# Fitting a helix to a mixed polar and hydrophobic site

A site that mixes charged side chains, exposed backbone and small hydrophobic patches poses a chemical problem: a binder must cover the nonpolar surface while compensating the polar groups for any water they lose. The target here was an ABC-type transport auxiliary lipoprotein component domain-containing protein from Nitrosomonadaceae, and the binder was a 93-residue miniprotein that met it with its second helix.

Target sequence: MTPLARGILGMITALLAAGCASVPETRFYTLSVPSESPERKVISRDSSTPIFIDILPISVPERLARPQLVVRSTGARPEAQLFILEQDRWSSAFNYELRDAFAAGIARQTGAVNEARSLRTPGQPGYRIAIELSQFDAIVGDRVQARFGWTITRSTDGRSAICSARITEPVTGGIEGVVKGTQRAVASVTADISKNLIELDMGRAASCIRPMNH

Starting binder: GNGLLTLEESLAALDEVAERLEQRRADIEANPDDDDADADMAELNALWDENDRVVVQVYVQLDRAGGPYLSRPDNDEFVRRIDALMAALEAMQ

Predicted complex (target, then binder):
Amino acid sequence: MTPLARGILGMITALLAAGCASVPETRFYTLSVPSESPERKVISRDSSTPIFIDILPISVPERLARPQLVVRSTGARPEAQLFILEQDRWSSAFNYELRDAFAAGIARQTGAVNEARSLRTPGQPGYRIAIELSQFDAIVGDRVQARFGWTITRSTDGRSAICSARITEPVTGGIEGVVKGTQRAVASVTADISKNLIELDMGRAASCIRPMNH
Amino acid sequence: GNGLLTLEESLAALDEVAERLEQRRADIEANPDDDDADADMAELNALWDENDRVVVQVYVQLDRAGGPYLSRPDNDEFVRRIDALMAALEAMQ
Repeated sequence: MTPLARGILGMITALLAAGCASVPETRFYTLSVPSESPERKVISRDSSTPIFIDILPISVPERLARPQLVVRSTGARPEAQLFILEQDRWSSAFNYELRDAFAAGIARQTGAVNEARSLRTPGQPGYRIAIELSQFDAIVGDRVQARFGWTITRSTDGRSAICSARITEPVTGGIEGVVKGTQRAVASVTADISKNLIELDMGRAASCIRPMNH
Repeated sequence: GNGLLTLEESLAALDEVAERLEQRRADIEANPDDDDADADMAELNALWDENDRVVVQVYVQLDRAGGPYLSRPDNDEFVRRIDALMAALEAMQ
């Protein structure tokens, strides 16, 4: 009786452990976590009127329009497979994470007000900002590489800036390193867009950045 | 240290596999008219895909462990997969 009862209890315990097989918890990341940069200095402007912006949905390659992080291995062949990580995710689809991060960053650097979140003021100029991510590779333990293009158009006269940037950010560590590298790439482009926005608002031609090498 | 590999040791083992993969690719490409060239390249690419999976998995597993070492089960799986890759590459030669 006792040996049989121990065997049954052992089987039940083993079955419960197997039925509770540990699926790794999903981790969620955001691009909107600011580097706590002390760049509190606002670029001096003489205008008392805030800049109004409308950031359009961000264009990304279709394979990236998902919440799962998409990565490559270190030293992968040019045609090596992409890894879609089911348990490491952006908090929303990557294109929405990018839009939220750009919107927050541009607002912080320029004082701009997003028209989607404010009452429209008839007759006031706005700036439409179209951003495209045409290339993005996150190589674990190595680097993040991205190519962004953007167009800023003033509503009143159609004056515009059309610029692009190629960003390479070194990455150390694993998935958290990829997240931090992506955050730095977005911050770099945010600064460039913010500079172009202010140049257009001051009546200047926007100075575009040179490709490569940052 | 405690019989578990660090990230650095794991990456060094993967670097050895990668070096052999690259060498084998060069050997196959040096004889493009060999009747077996396409089949040999397909076999090599399957091993390369496995190595790529192991690299990504090590980075994910070490992030989750929060430390310099894989868990004991993850380390044992890593060693087994590396040994299998090395054995398969030796069999191709």

All structures and binding effects here are computed estimates, still awaiting experimental confirmation. Each mutant was made from the running best, initially the starting binder.

## The middle and end of helix 2

Following the binder substitutions Asn45 to Asp, Arg53 to Ala and Val55 to Pro, the first mutant was predicted to bind far more weakly. Asn45 had hydrogen-bonded to target Arg77, while Arg53 and Val55 had rested against target Phe83 and Ser73, respectively. No reliable complex emerged. Proline disrupts helices and was a plausible culprit, but its effect was not isolated.

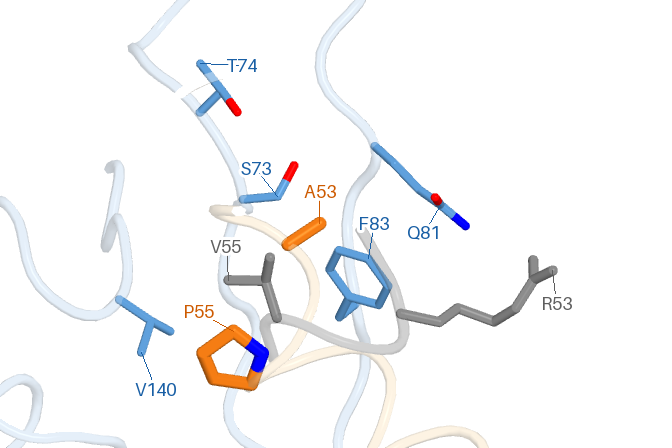
Val55 to Pro and Arg53 to Ala near target Ser73 and Phe83, with old side chains gray, new ones orange and target residues blue. In every panel, a dashed line is a polar contact in that particular model; the discussion ignores those that don't recur across predictions.

Predicted binding after Arg64 to Met deteriorated sharply. The binder's arginine had formed a salt bridge with target Asp88, hydrogen-bonded to the backbone of target Glu25 and Gln87, and touched target Pro24 and Arg27. Methionine is long but uncharged and donates no side-chain hydrogen bonds, which probably explains why this mutant could not be placed with confidence.

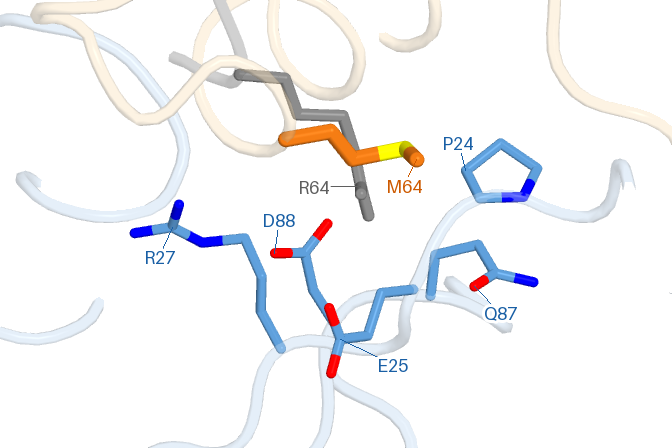
Arg64 to Met beside target Glu25, Arg27, Gln87 and Asp88.

Under Asp49 to Phe and Arg53 to Tyr, computed affinity went down. Tyr53 kept the contact with target Phe83, and Phe49 lay against target Gln81 and Phe83. However, the salt bridges from binder Asp49 and Asp52 to target Arg77 both disappeared. Aromatic packing apparently did not repay the lost charge pairing.

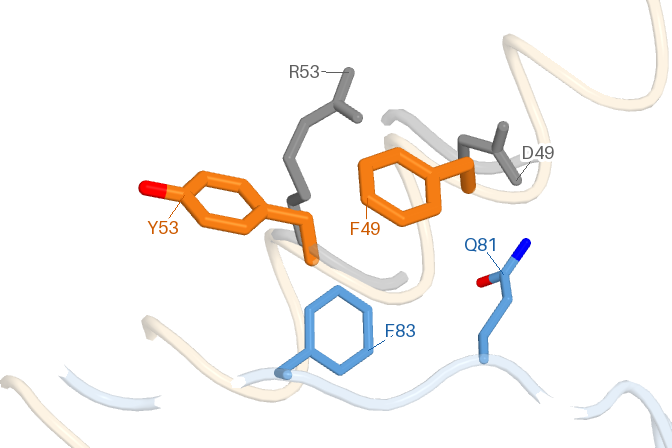
Asp49 to Phe and Arg53 to Tyr near target Gln81 and Phe83, with the old binder overlaid on the new pose.

Asp52 to Asn, compared with the running best, was predicted to reduce affinity greatly. The binder's aspartate had paired with target Arg77, hydrogen-bonded to target Ser73 and touched target Phe83. Asparagine has nearly the same shape, yet gave no dependable binding mode, suggesting that the carboxylate itself mattered.

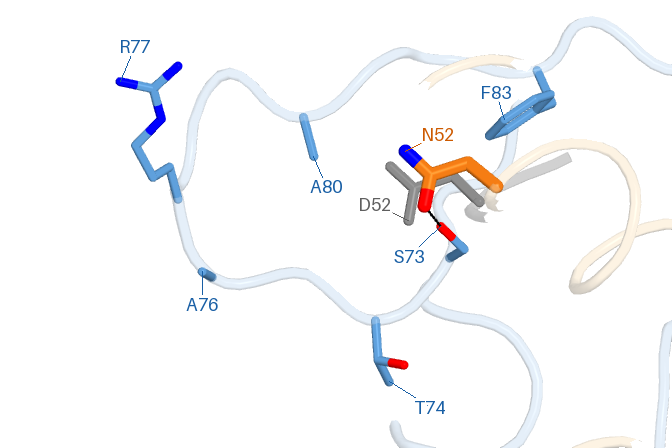
Asp52 to Asn among target Ser73, Arg77 and Phe83.

For Asp52 to Asn combined with Val60 to Ser, the prediction was much weakened binding. Serine put a small polar group where valine had met target Ile175, and the binder's position was again uncertain. Since Asn52 alone had been so damaging, little could be learned about Ser60.

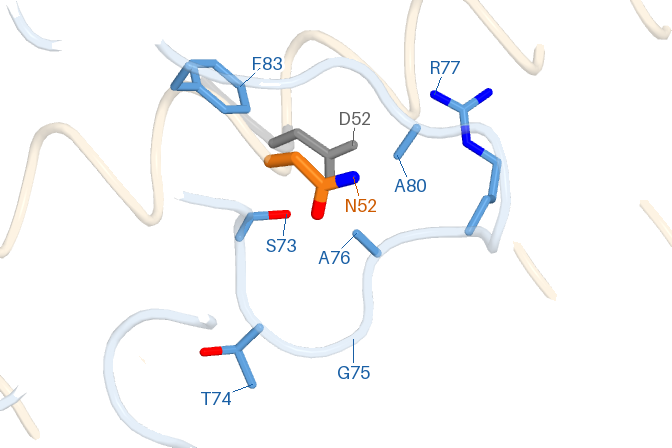
Asp52 to Asn near target Ser73, Arg77 and Phe83, with the mutant overlaid on the earlier pose.

Asn45 to Glu, Arg53 to His and Tyr59 to Asp left the binder's modelled hold far looser, with no credible pose. The first two altered contacts with target Arg77 and Phe83. Tyr59 had covered target Val140, Gly141, Gly173 and Gly174, where the glycines leave room for a broad ring. A short, charged aspartate would probably cover this surface poorly, although all three substitutions may have contributed.

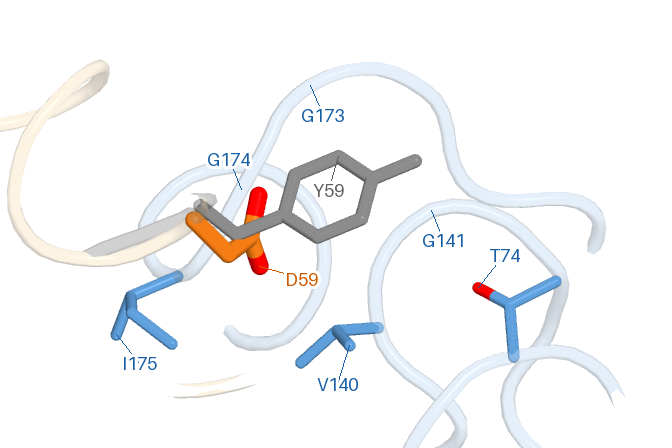
Tyr59 to Asp near target Val140, Gly141, Gly173 and Gly174, with the mutant overlaid on the earlier pose.

## The hydrophobic patches and the Arg77 loop

Following Ala18 to Arg, Val60 to Ile and Leu62 to Phe, the binder was predicted to bind more strongly, and this mutant became the running best. Val60 had touched only target Ile175, whereas the larger Ile60 also reached target Leu85. Arg18, on helix 1, now grazed target Gly75, and position 62 had no lasting target contact with either side chain. Fuller hydrophobic packing at position 60 was a likely, though unseparated, contribution.

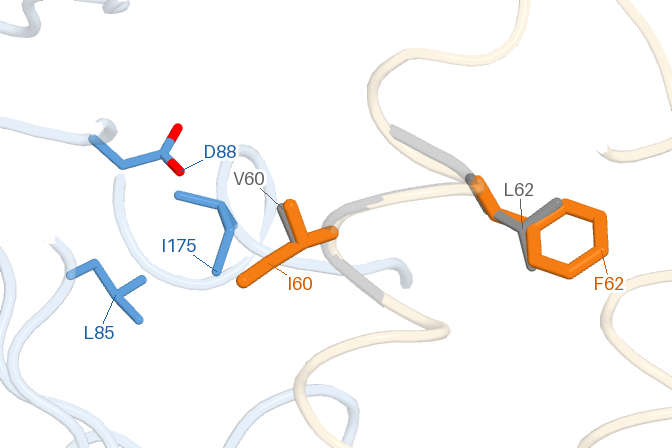
Val60 to Ile and Leu62 to Phe, shown with target Leu85 and Ile175.

Computed binding after Trp48 to Phe deteriorated. The binder's indole had lain against target Arg77, an arrangement that suits a positively charged side chain. The smaller ring made no persistent contact, perhaps for lack of reach, and binder Asp63 also lost its packing against target Ile175.

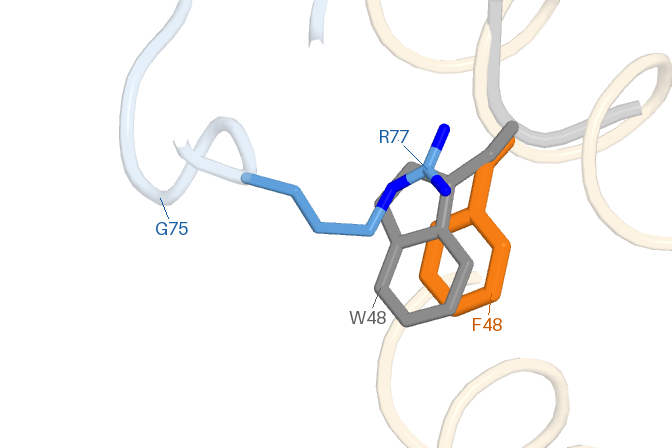
Trp48 to Phe beside target Gly75 and Arg77.

Under Trp48 to Phe together with Val55 to Glu, predicted affinity held roughly steady, and the running best was retained. This time Phe48 did reach target Arg77, although binder Arg25 also came near that like charge. Val55 had only brushed target Ser73 and Thr74; Glu55 packed against the serine and hydrogen-bonded to the threonine's side chain and backbone. The comparison with Phe48 alone suggested that glutamate had offset its cost.

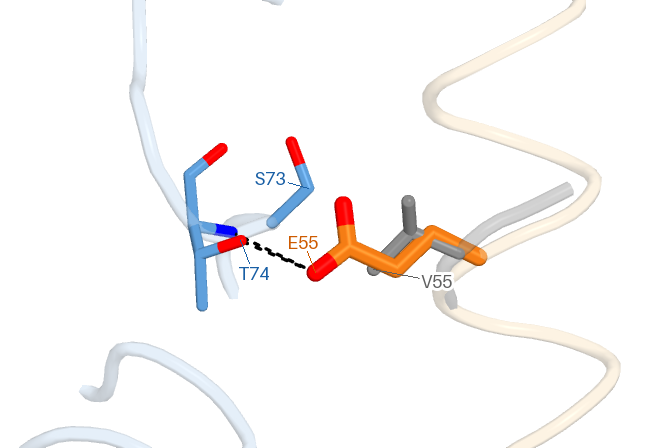
Val55 to Glu beside target Ser73 and Thr74.

Arg25 to Ala, Val56 to Ile and Ile60 to Val were together predicted to reduce affinity. Ala25 gave up a faint contact with target Arg77, Ile56 kept valine's contacts with target Ser73 and Phe83, and Val60 no longer reached target Leu85. Binder Asp52 and Arg53 also lost their packing against target Ser73 and Phe83, respectively. The result was consistent with a preference for Ile60, but did not establish it.

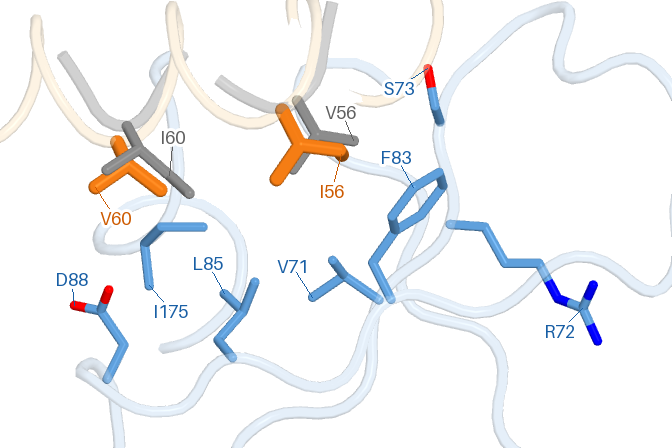
Val56 to Ile and Ile60 to Val near target Ser73, Phe83, Leu85 and Ile175.

## The polar contacts along helix 2

For Asp49 to Ile and Asp63 to Tyr, the calculation indicated greatly weakened binding and yielded no trustworthy complex. Asp49 had paired with target Arg77. Asp63 had nestled against target Gly174 and Ile175 and hydrogen-bonded to the backbone of target Ile175 and Glu176. Aspartate suits such exposed amides near the start of a helix, and tyrosine probably could not imitate it. Either substitution might have caused the decline.

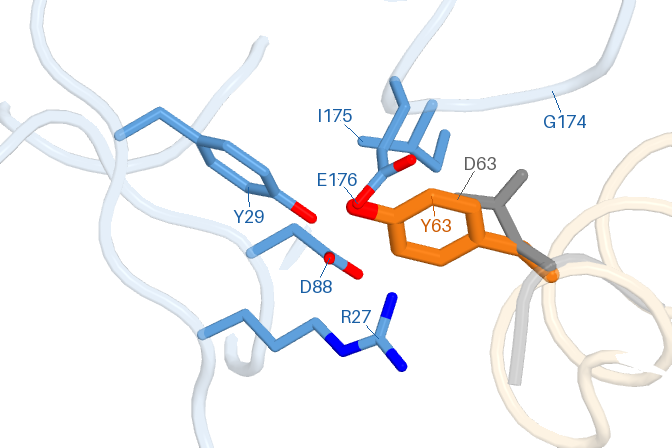
Asp63 to Tyr near target Gly174, Ile175 and Glu176, with the mutant overlaid on the earlier pose.

Asn2 to Gly, Asn45 to Asp and Trp48 to Phe left the predicted hold about as it was, so none was carried forward. Position 2 stayed clear of the target. Asn45 and Trp48 had both packed against target Arg77, with a backbone hydrogen bond at Asn45, but their replacements only skimmed it. Binder Asp49 lost its salt bridge, Asp63 lost packing against target Ile175, and binder Arg25 approached target Arg77. These contacts did not explain the neutral outcome.

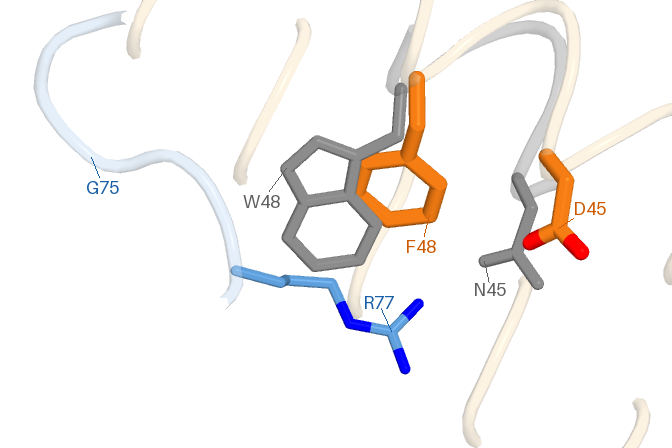
Asn45 to Asp and Trp48 to Phe beside target Gly75 and Arg77.

Following Val55 to Glu and Glu90 to Arg, the binder was expected to bind more strongly, making this the new running best. Glu55 packed against target Ser73 and Thr74 and again hydrogen-bonded to the threonine's side chain and backbone. Position 90, on helix 3, made no sustained target contact before or after. The recurring hydrogen bonds pointed to Glu55, although Arg90 could have helped indirectly.

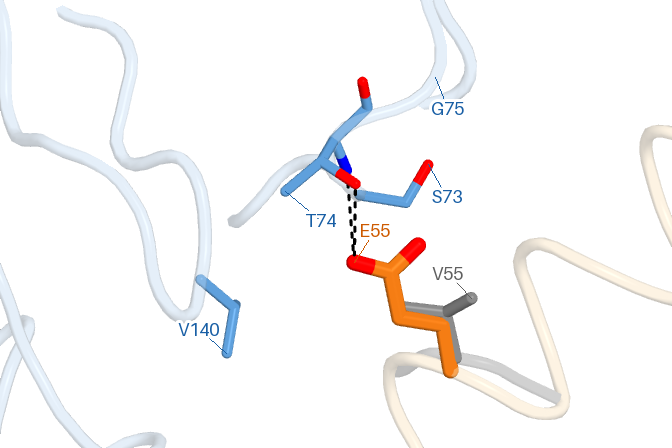
Val55 to Glu beside target Ser73, Thr74 and Gly75.

Modelled binding after Asp52 to Ser, Asp63 to Asn and Arg64 to Lys deteriorated severely, and no pose was convincing. The substitutions removed the carboxylates facing target Arg77 and the backbone of target Ile175 and Glu176, along with the guanidinium linking target Asp88 to nearby backbone. Lysine kept the charge but has less hydrogen-bonding capacity. Preserving polarity evidently was not enough, though the individual costs were unknown.

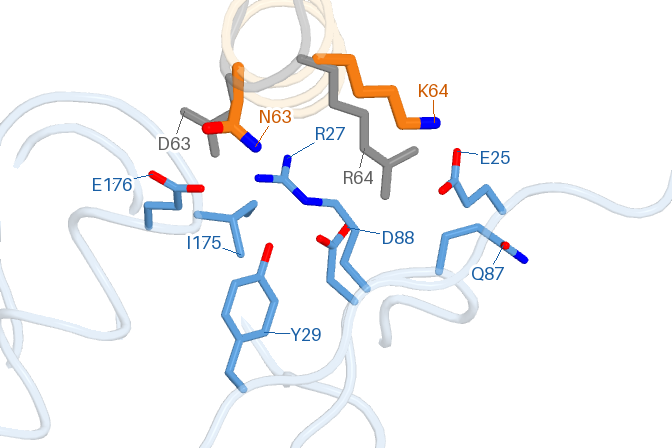
Asp63 to Asn and Arg64 to Lys near target Gln87, Asp88, Ile175 and Glu176, with the mutant overlaid on the earlier pose.

Under Asn51 to Trp, predicted affinity went up, and the substitution was kept. The binder's asparagine had made no stable target contact, whereas tryptophan lightly touched target Ser73, Thr74 and Gly75. The indole may have sheltered this loop, but such glancing contacts explained the gain only in part.

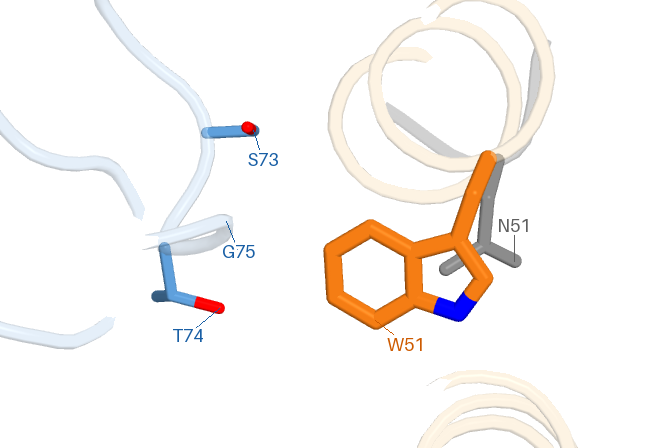
Asn51 to Trp beside target Ser73, Thr74 and Gly75.

## The assembled interface

The best design carried Ala18 to Arg, Asn51 to Trp, Val55 to Glu, Val60 to Ile, Leu62 to Phe and Glu90 to Arg. It was predicted to bind far better than the starting binder, through a confidently modelled interface.

Final binder: GNGLLTLEESLAALDEVRERLEQRRADIEANPDDDDADADMAELNALWDEWDRVEVQVYIQFDRAGGPYLSRPDNDEFVRRIDALMAALRAMQ

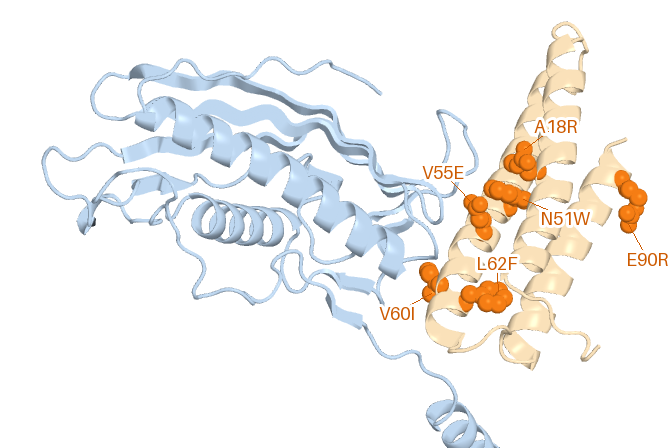
The final complex, with the target pale blue, the binder pale orange and side chains differing from the start shown as orange spheres.

The predictions favored a helix with well-matched charges. Single substitutions supported binder Asp52 opposite target Arg77 and Ser73, and binder Arg64 opposite target Asp88 and its neighboring backbone. Combined substitutions suggested keeping Asp49 for target Arg77, Asp63 for the backbone of target residues 174 to 176, and Glu55 for target Thr74.

Around these polar contacts, the models favored tryptophan at binder positions 48 and 51, beside the target loop from Ser73 to Arg77. With less direct evidence, they favored Tyr59 over the glycine-rich patch, Ile60 across target Leu85 and Ile175, and Arg53 and Val56 against target Phe83. They argued against neutralizing Asp52 or Arg64 and, more tentatively, against trading the interface aspartates for bulky rings or placing proline within the binding helix.